# Substitutions in a nanobody against a limonene-1,2-epoxide hydrolase domain protein

The target, a limonene-1,2-epoxide hydrolase domain-containing protein from Pseudomonadota: MSANTQVVMDFVDAWNARDFDRIMSFFDEDSFYHNLPMDPVTGTAAIRGVLEAFFNSASDIDWVVHAISETADGTVLTERSDKFLINRQWMTLPVMGAFEMDGNIIRKWRDYFDLKTFESEMARVSA

The starting nanobody: QVQLQESGGGLVQPGGSLRLSCAASGTLSDIKGMGWYRQAPGKERELVASIFMEDFKLYAESVEGRFTISRDNVKNTLYLQMNSLKPEDTAMYYCRDLSEDSWGQGTQVTVSS

Computed backbone of the complex, before any changes:
């Protein structure tokens, strides 16, 4: 496992441990975050707002990495199931992610997921 | 630079409802993500509802099913409808552009019998 893939796995572990301060430690003012169905954000204040919204929606979090790889130029690619315990039910979102790394800092993070799948899962657990 | 002003707070009995408003001085549709935060005495501020894009909404577990965030771009106003209010919902409530690191004065919500 490369250094970059280990940092990304450590980031996933921070989510699974529900350690929000540690989650935010992977970003700085130059960090870029893009959930593709949404507009991108840059910098720790904006990133915190988006991540806090997802973090606060769930009483438990279980992100499962099914595959992880690094490209020749150092970008980390993941296939994940991001699971959130909402209203006592597990919401599961299949996600493909790309992480451009700068040491221990995530320089750019893009998550690709199907918006209709997300909306259907959220409606199911909120009913 | 868009300025946001909260209103609609007040005293309400448990089980009651309130609707908070957040009036924008500029164009609300230019704000990519908005949220409602609350701060109870002696507690940290917490994000309880957020809206991204047109209608992508997320809620804190503690308010799920009871609170509804909405946006009216014609009236240039963000809303928080609060139903089934509990004493633990007592707090100062703030609306915020999630990309900014600034806070308004807020509006007080007090839930007591």
């Amino acid at each position: 496992m490369s250094a970059n893939t280990q940092v990304v796995m450590d980031f996933v572990d921070a989510w699974n441990a529900r350690d929000f301060d540690r989650i935010m430690s992977f970003f700085d003012e130059d960090s870029f975050y893009h959930n593709l169905p949404m507009d991108p954000v840059t910098g720790t204040a904006a990133i915190r707002g988006v991540l806090e919204a997802f973090f606060n929606s769930a009483s438990d979090i279980d992100w499962v990495v099914h595959a992880i790889s690094e490209t020749a130029d150092g970008t980390v690619l993941t296939e994940r199931s991001d699971k959130f315990l909402i209203n006592r039910q597990w919401m599961t979102l299949p996600v493909m992610g790309a992480f451009e790394m700068d040491g221990n800092i995530i320089r750019k993070w893009r998550d690709y997921f199907d918006l209709k799948t997300f909306e259907s899962e959220m409606a199911r657990v909120s009913a | 630079q868009v300025q946001l002003q909260e209103s609609g707070g007040g005293l309400v009995q448990p089980g009651g409802s309130l609707r908070l408003s957040c009036a924008a001085s500029g164009t609300l549709s230019d704000i990519k993500g908005m949220g409602w935060y609350r701060q109870a005495p002696g507690k940290e501020r917490e994000l309880v509802a957020s809206i991204f894009m047109e209608d992508f909404k997320l809620y804190a577990e503690s308010v799920e099913g009871r609170f509804t965030i909405s946006r009216d771009n014609v009236k240039n106003t963000l809303y928080l409808q609060m139903n089934s209010l509990k004493p633990e919902d007592t707090a100062m409530y703030y609306c915020r552009d999630l990309s900014e690191d600034s806070w308004g004065q807020g509006t007080q919500v007090t839930v007591s019998s």

The site centres on the target's A45–S57 helical stretch, flanked by the M38–V41 loop and the helix carrying F118. The nanobody meets it with all three CDRs and several framework residues. Numbering is sequential along each chain, not an antibody scheme.

All structures and binding effects here are inferred by computation, not observed. Each trial modifies the incumbent, the best design so far, and is compared with it.

## Trial 1: F56→I, L58→P, Y59→W

Together, these CDR2 substitutions give a large predicted loss, with no reliable pose. In the incumbent, F56 lies against target M38, F54 and F118, and L58 against A53 and F54, while Y59 only grazes the target. Proline could distort the backbone, but the effects cannot be separated.

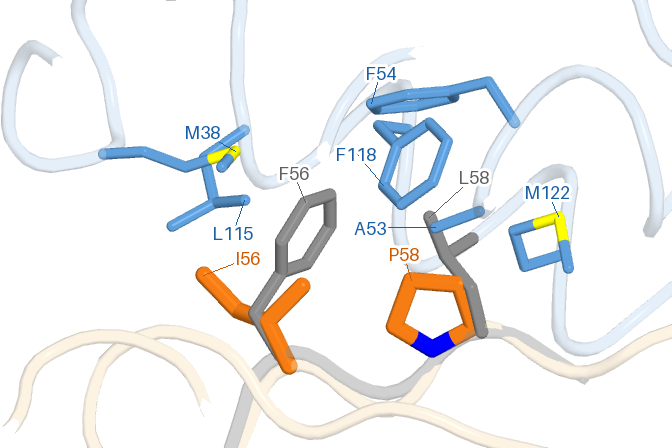
F56→I and L58→P overlaid on the incumbent's pose near target M38, F54 and F118, with old side chains gray, new ones orange and target residues blue. Only one of the repeated predictions is pictured each time, with dashes for its possible hydrogen bonds; the text goes by what most predictions agree on, which may be fewer bonds.

## Trial 2: S99→Q, D101→L

This CDR3 pair leaves predicted binding essentially unchanged. The old residues only brush target A46 and A45; Q99 now rests on V41 and A46, and L101 on A45. Added contact evidently need not help, and the incumbent stays.

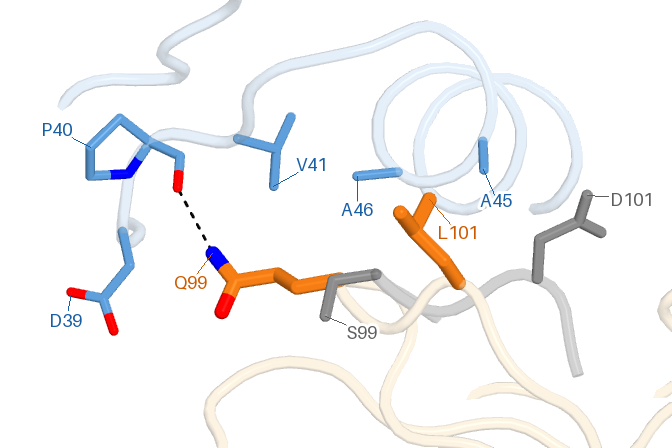
S99→Q and D101→L beside target V41, A45 and A46.

## Trial 3: F52→Y, L58→F

With F52→Y and L58→F, the nanobody is a far poorer predicted binder and cannot be placed with confidence. F52 normally sits among target M38, V50 and A53. A hydroxyl in that nonpolar setting, or a ring replacing L58, may fit badly.

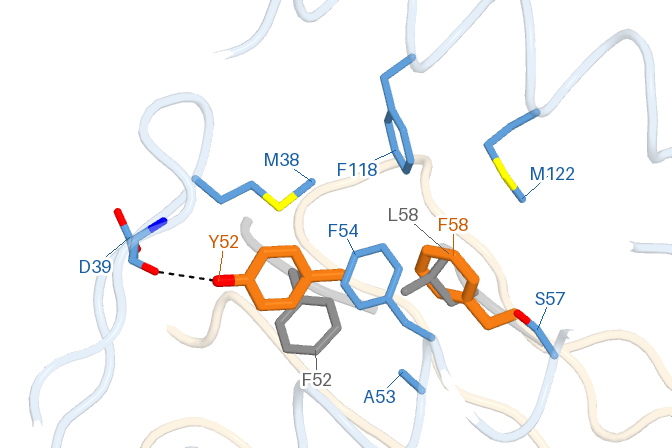
F52→Y and L58→F near target M38, A53 and F54.

## Trial 4: S99→T

S99→T makes no appreciable predicted difference and is not kept. Threonine's extra methyl turns a glancing touch on target A46 into packing, apparently too little to matter.

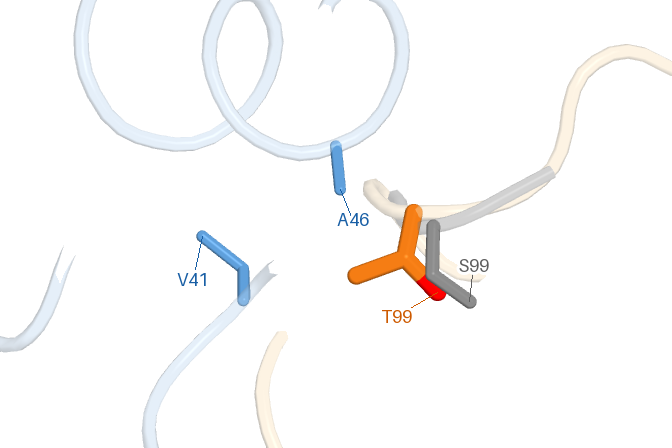
S99→T beside target V41 and A46.

## Trial 5: S50→T, S99→R

These substitutions bring a predicted loss. T50 in CDR2 closes on target A53 and R99 reaches V41 and A46, but binder M53 leaves target P37. Placing a charge against nonpolar side chains may be costly, though T50 could equally be responsible.

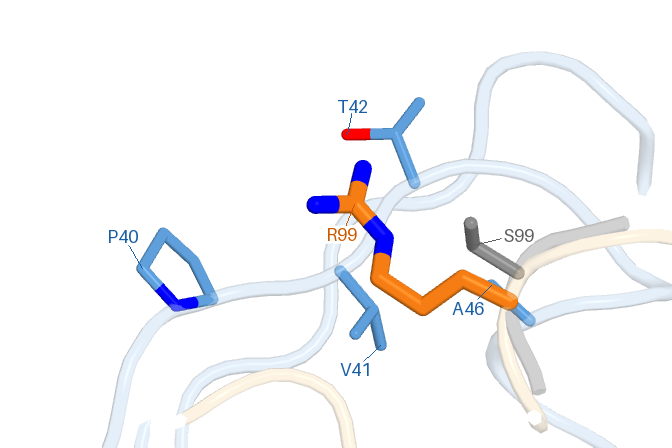
S99→R near target V41 and A46.

## Trial 6: M53→W

M53→W, in CDR2, makes a poorer predicted binder. Methionine touches target P37 and M38, whereas tryptophan keeps only M38, and binder F52 loses its own contact with M38. The rigid indole seems to disturb its neighbour's fit.

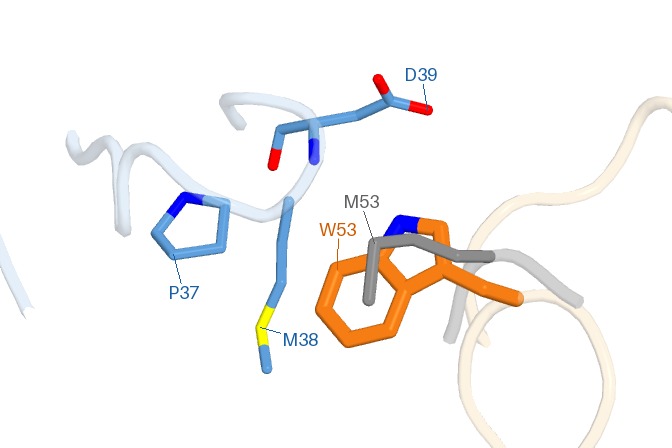
M53→W beside target P37, M38 and D39.

## Trial 7: L58→M, L98→Y, S99→N

The combination is a predicted loss. M58 and Y98 keep their predecessors' partners, target A53 and F54 for the first and G49 for the second, and N99 only grazes V41. Binder R96 gains a salt bridge to target E52 and a hydrogen bond to the A45 backbone, but framework L47 loses its backbone hydrogen bond to target N56. The new polar contacts apparently fail to compensate.

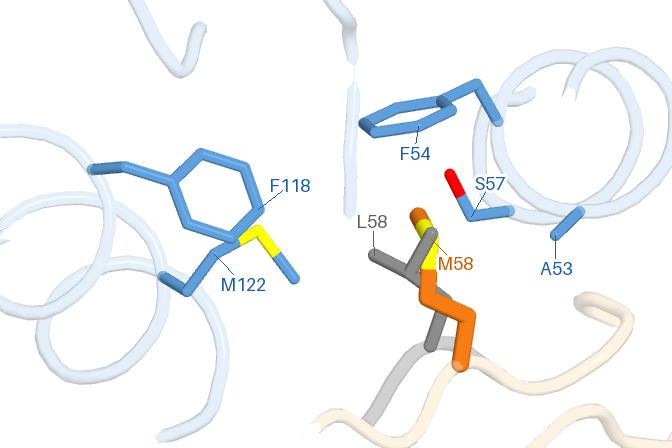
L58→M near target A53, F54 and S57.

## Trial 8: K32→Q, F56→I

This pair yields a large predicted gain and becomes the incumbent. In CDR1, K32's salt bridge to target D39 gives way to a hydrogen bond from Q32 to the D39 backbone, and the glutamine lies against both M38 and D39. I56 trades target M38 and F54 for E119 and M122, keeping F118.

Binder M53 meanwhile exchanges target P37 for L115, and L58 reaches M122. The smaller, branched residue at 56 may let CDR2 settle against this helix, although neither substitution is tested alone. Trial 1's loss now looks more attributable to P58 or W59.

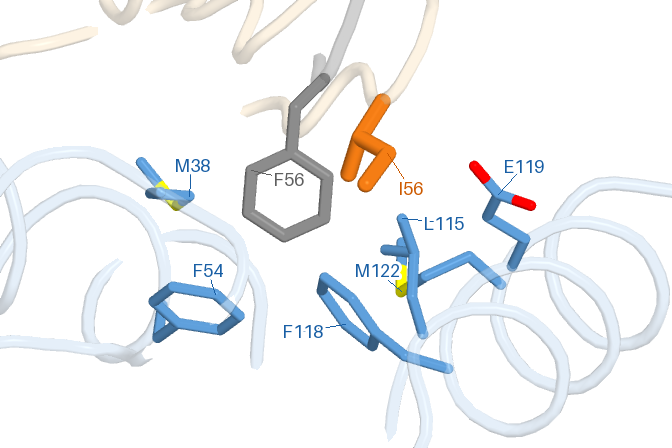
F56→I near target F118, E119 and M122.

## Trial 9: L98→R, S99→N

A large predicted loss follows these CDR3 substitutions, and no dependable pose emerges. L98 ordinarily covers target G49, where the missing side chain exposes a flat patch of helix. Arginine may suit that patch poorly, but N99 also appears in trial 7's loss.

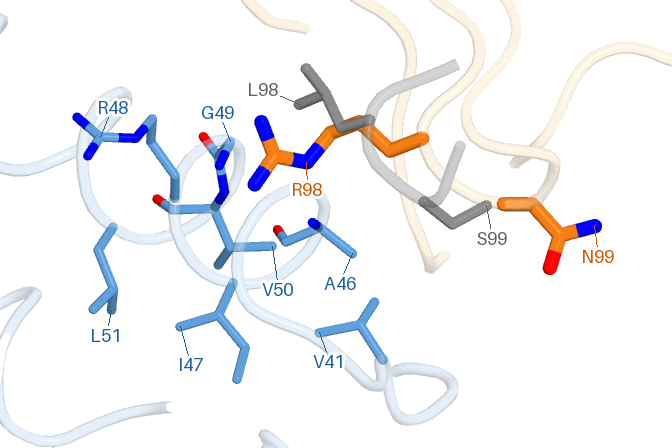
L98→R and S99→N overlaid on the incumbent's pose near target V41, A46 and G49.

## Trial 10: M53→Q, L58→M

This variant is a poorer predicted binder. Q53 keeps target M38 but loses L115, plausibly because an amide is a weak partner for leucine. M58 retains target A53 and F54 while swapping S57 and M122 for F118, and framework Y37 stops packing against target E52.

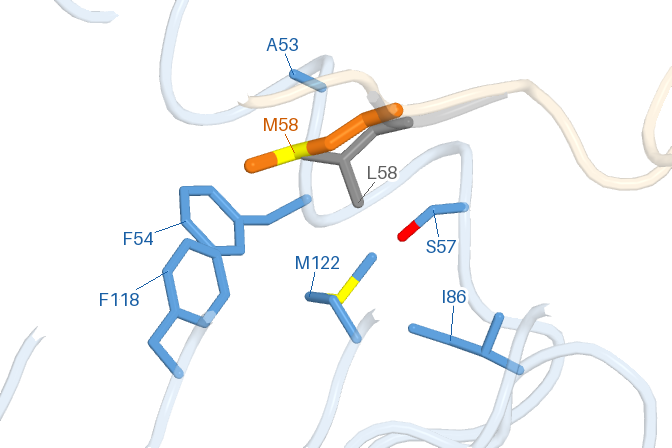
L58→M among target A53, F54, F118 and M122.

## Trial 11: F52→M, L58→I, D101→T

The predicted loss from these substitutions is large, leaving no trustworthy pose. They remove the ring facing target M38, V50 and A53, reshape the side chain between F54 and M122, and alter a contact with A45. Hydrophobicity is preserved at 52 and 58, so shape may matter there, though T101 is not excluded.

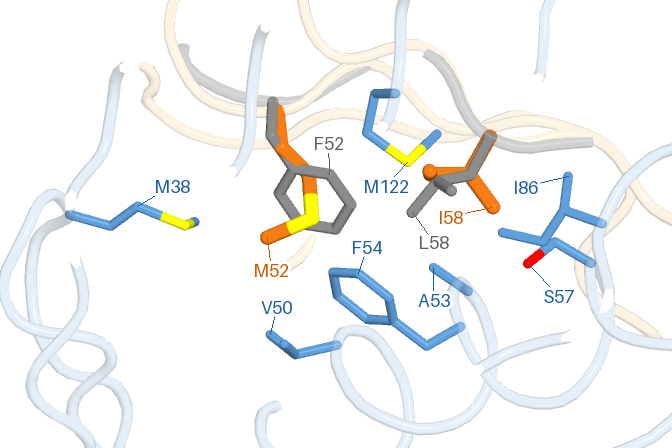
F52→M and L58→I overlaid on the incumbent's pose near target V50, A53 and F54.

## Trial 12: Q32→H, L58→E

Q32→H with L58→E gives a much poorer predicted binder, without a credible pose. Glutamate would put a charge against target A53, F54 and M122, a likely penalty. Histidine might also fail to reproduce Q32's hydrogen bond to the target D39 backbone.

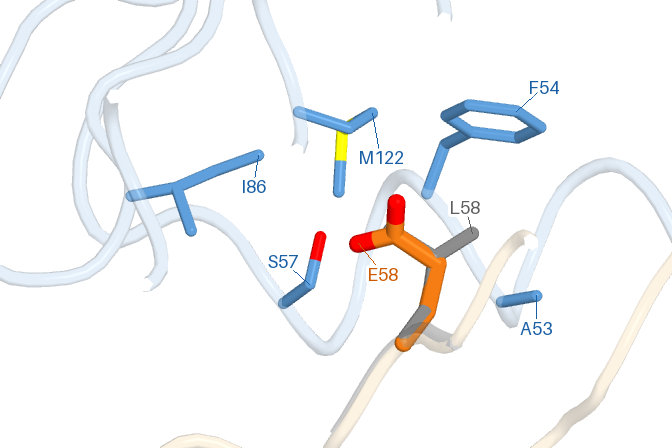
L58→E overlaid on the incumbent's pose near target A53, F54 and M122.

## Trial 13: S99→I

On its own, S99→I produces a predicted gain and is carried forward. Where serine skims target V41 and A46, isoleucine packs against V41, even as binder M53 loses target L115 and D101 loses A45. Q99 and R99 also reached V41 in an earlier background, so the benefit probably lies in meeting valine with a wholly nonpolar side chain.

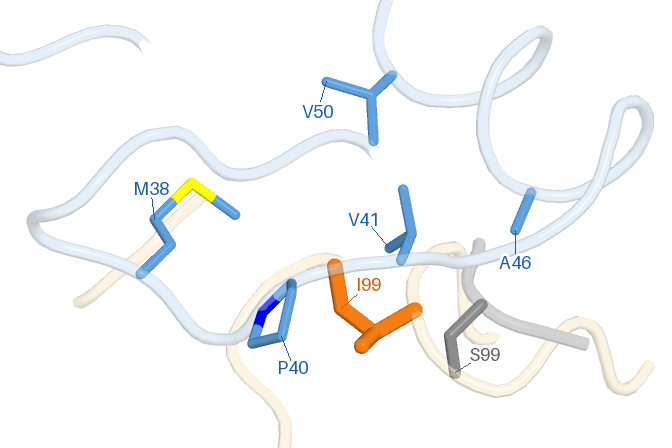
S99→I near target V41, A46 and V50.

## Trial 14: G33→Y, M53→L, Y59→T

These substitutions make a better predicted binder, which takes over as incumbent. G33 in CDR1 has no persistent contact, but Y33 lies against target M38, V41 and V50 and hydrogen-bonds to the D39 backbone. L53 keeps target M38 and trades P37 for L115, while T59, like Y59, only skims N56 and S57.

Binder F52 adds target F54 and I99 adds A46, although Y37's packing on E52 and R96's hydrogen bond to the A45 backbone disappear. Tyrosine filling an empty hydrophobic space is an attractive explanation, but its contribution is not isolated.

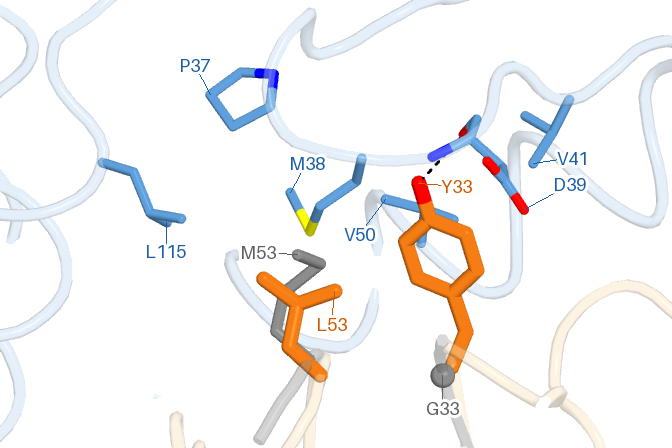
G33→Y and M53→L near target M38, D39, V41, V50 and L115.

## Trial 15: S50→D, F52→L, L53→H

This CDR2 set causes a large predicted loss. D50 brings a carboxylate against target A53, L52 gives up V50 and A53, and H53 loses L115. Binder I56 also leaves target M122, and I99 leaves A46. Thinner packing and added polarity on a hydrophobic face probably both contribute.

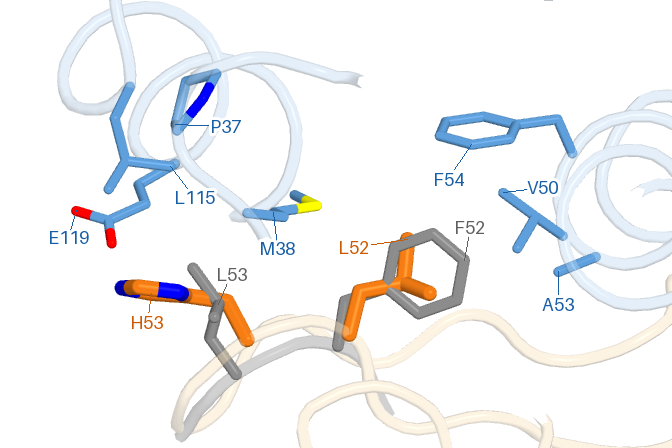
F52→L and L53→H near target M38, V50, A53 and L115.

## Trial 16: Y33→P

Y33→P alone is a large predicted loss, with no convincing pose. Proline cannot supply the aromatic surface facing target M38, V41 and V50, or the hydroxyl available to the D39 backbone. Since glycine was tolerated here, backbone strain may add to the damage.

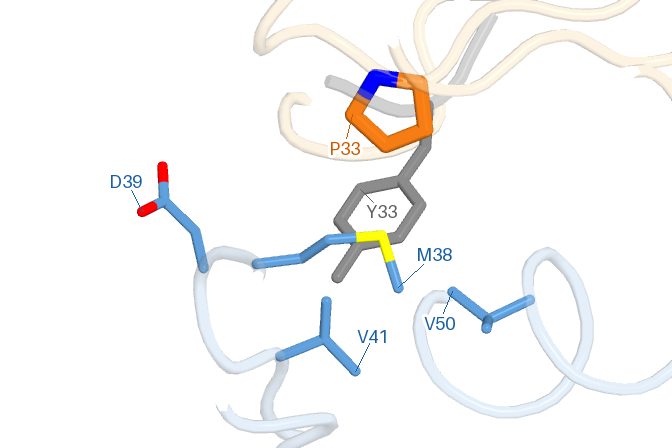
Y33→P overlaid on the incumbent's pose near target M38, D39, V41 and V50.

## What the target wants

The best design comes from trial 14 and carries K32→Q, G33→Y, M53→L, F56→I, Y59→T and S99→I. It is a far better predicted binder than the start, with a confidently modelled interface.

Its sequence: QVQLQESGGGLVQPGGSLRLSCAASGTLSDIQYMGWYRQAPGKERELVASIFLEDIKLTAESVEGRFTISRDNVKNTLYLQMNSLKPEDTAMYYCRDLIEDSWGQGTQVTVSS

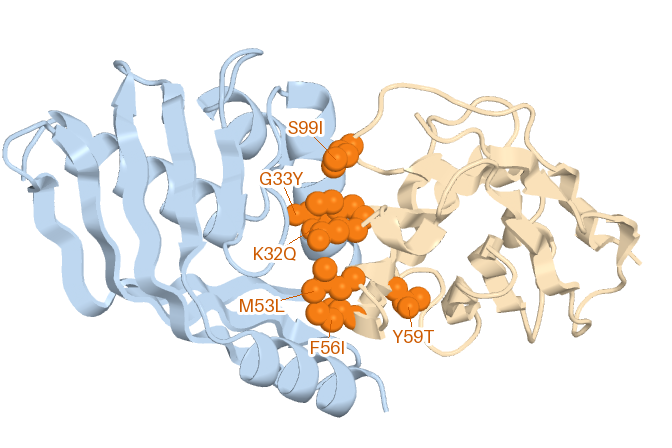
The final complex, with the target pale blue, the nanobody pale orange and side chains differing from the start as orange spheres.

The predictions favor close hydrophobic packing edged with hydrogen bonds. Binder Y33 and F52 supply aromatic rings around target M38 and V50. Aliphatic side chains suit the surrounding patches: L53 on target M38 and L115, I56 on F118 and M122, L58 on A53, F54 and M122, L98 on G49, and I99 on V41 and A46.

At the edge, binder Q32 and Y33 hydrogen-bond to the target D39 backbone, and the original salt bridge appears dispensable. The framework contributes too, with Y37 bonding to target E52, and L47 and E61 making backbone hydrogen bonds with N56.

The predictions disfavor proline at binder position 33 and tryptophan at 53. Every variant replacing F52, L58 or L98 also fares worse, as do those putting charged or polar groups on the nonpolar face at 50 or 53, though always alongside other substitutions. Keep those anchors, and choose additions for fit and chemistry rather than contact alone.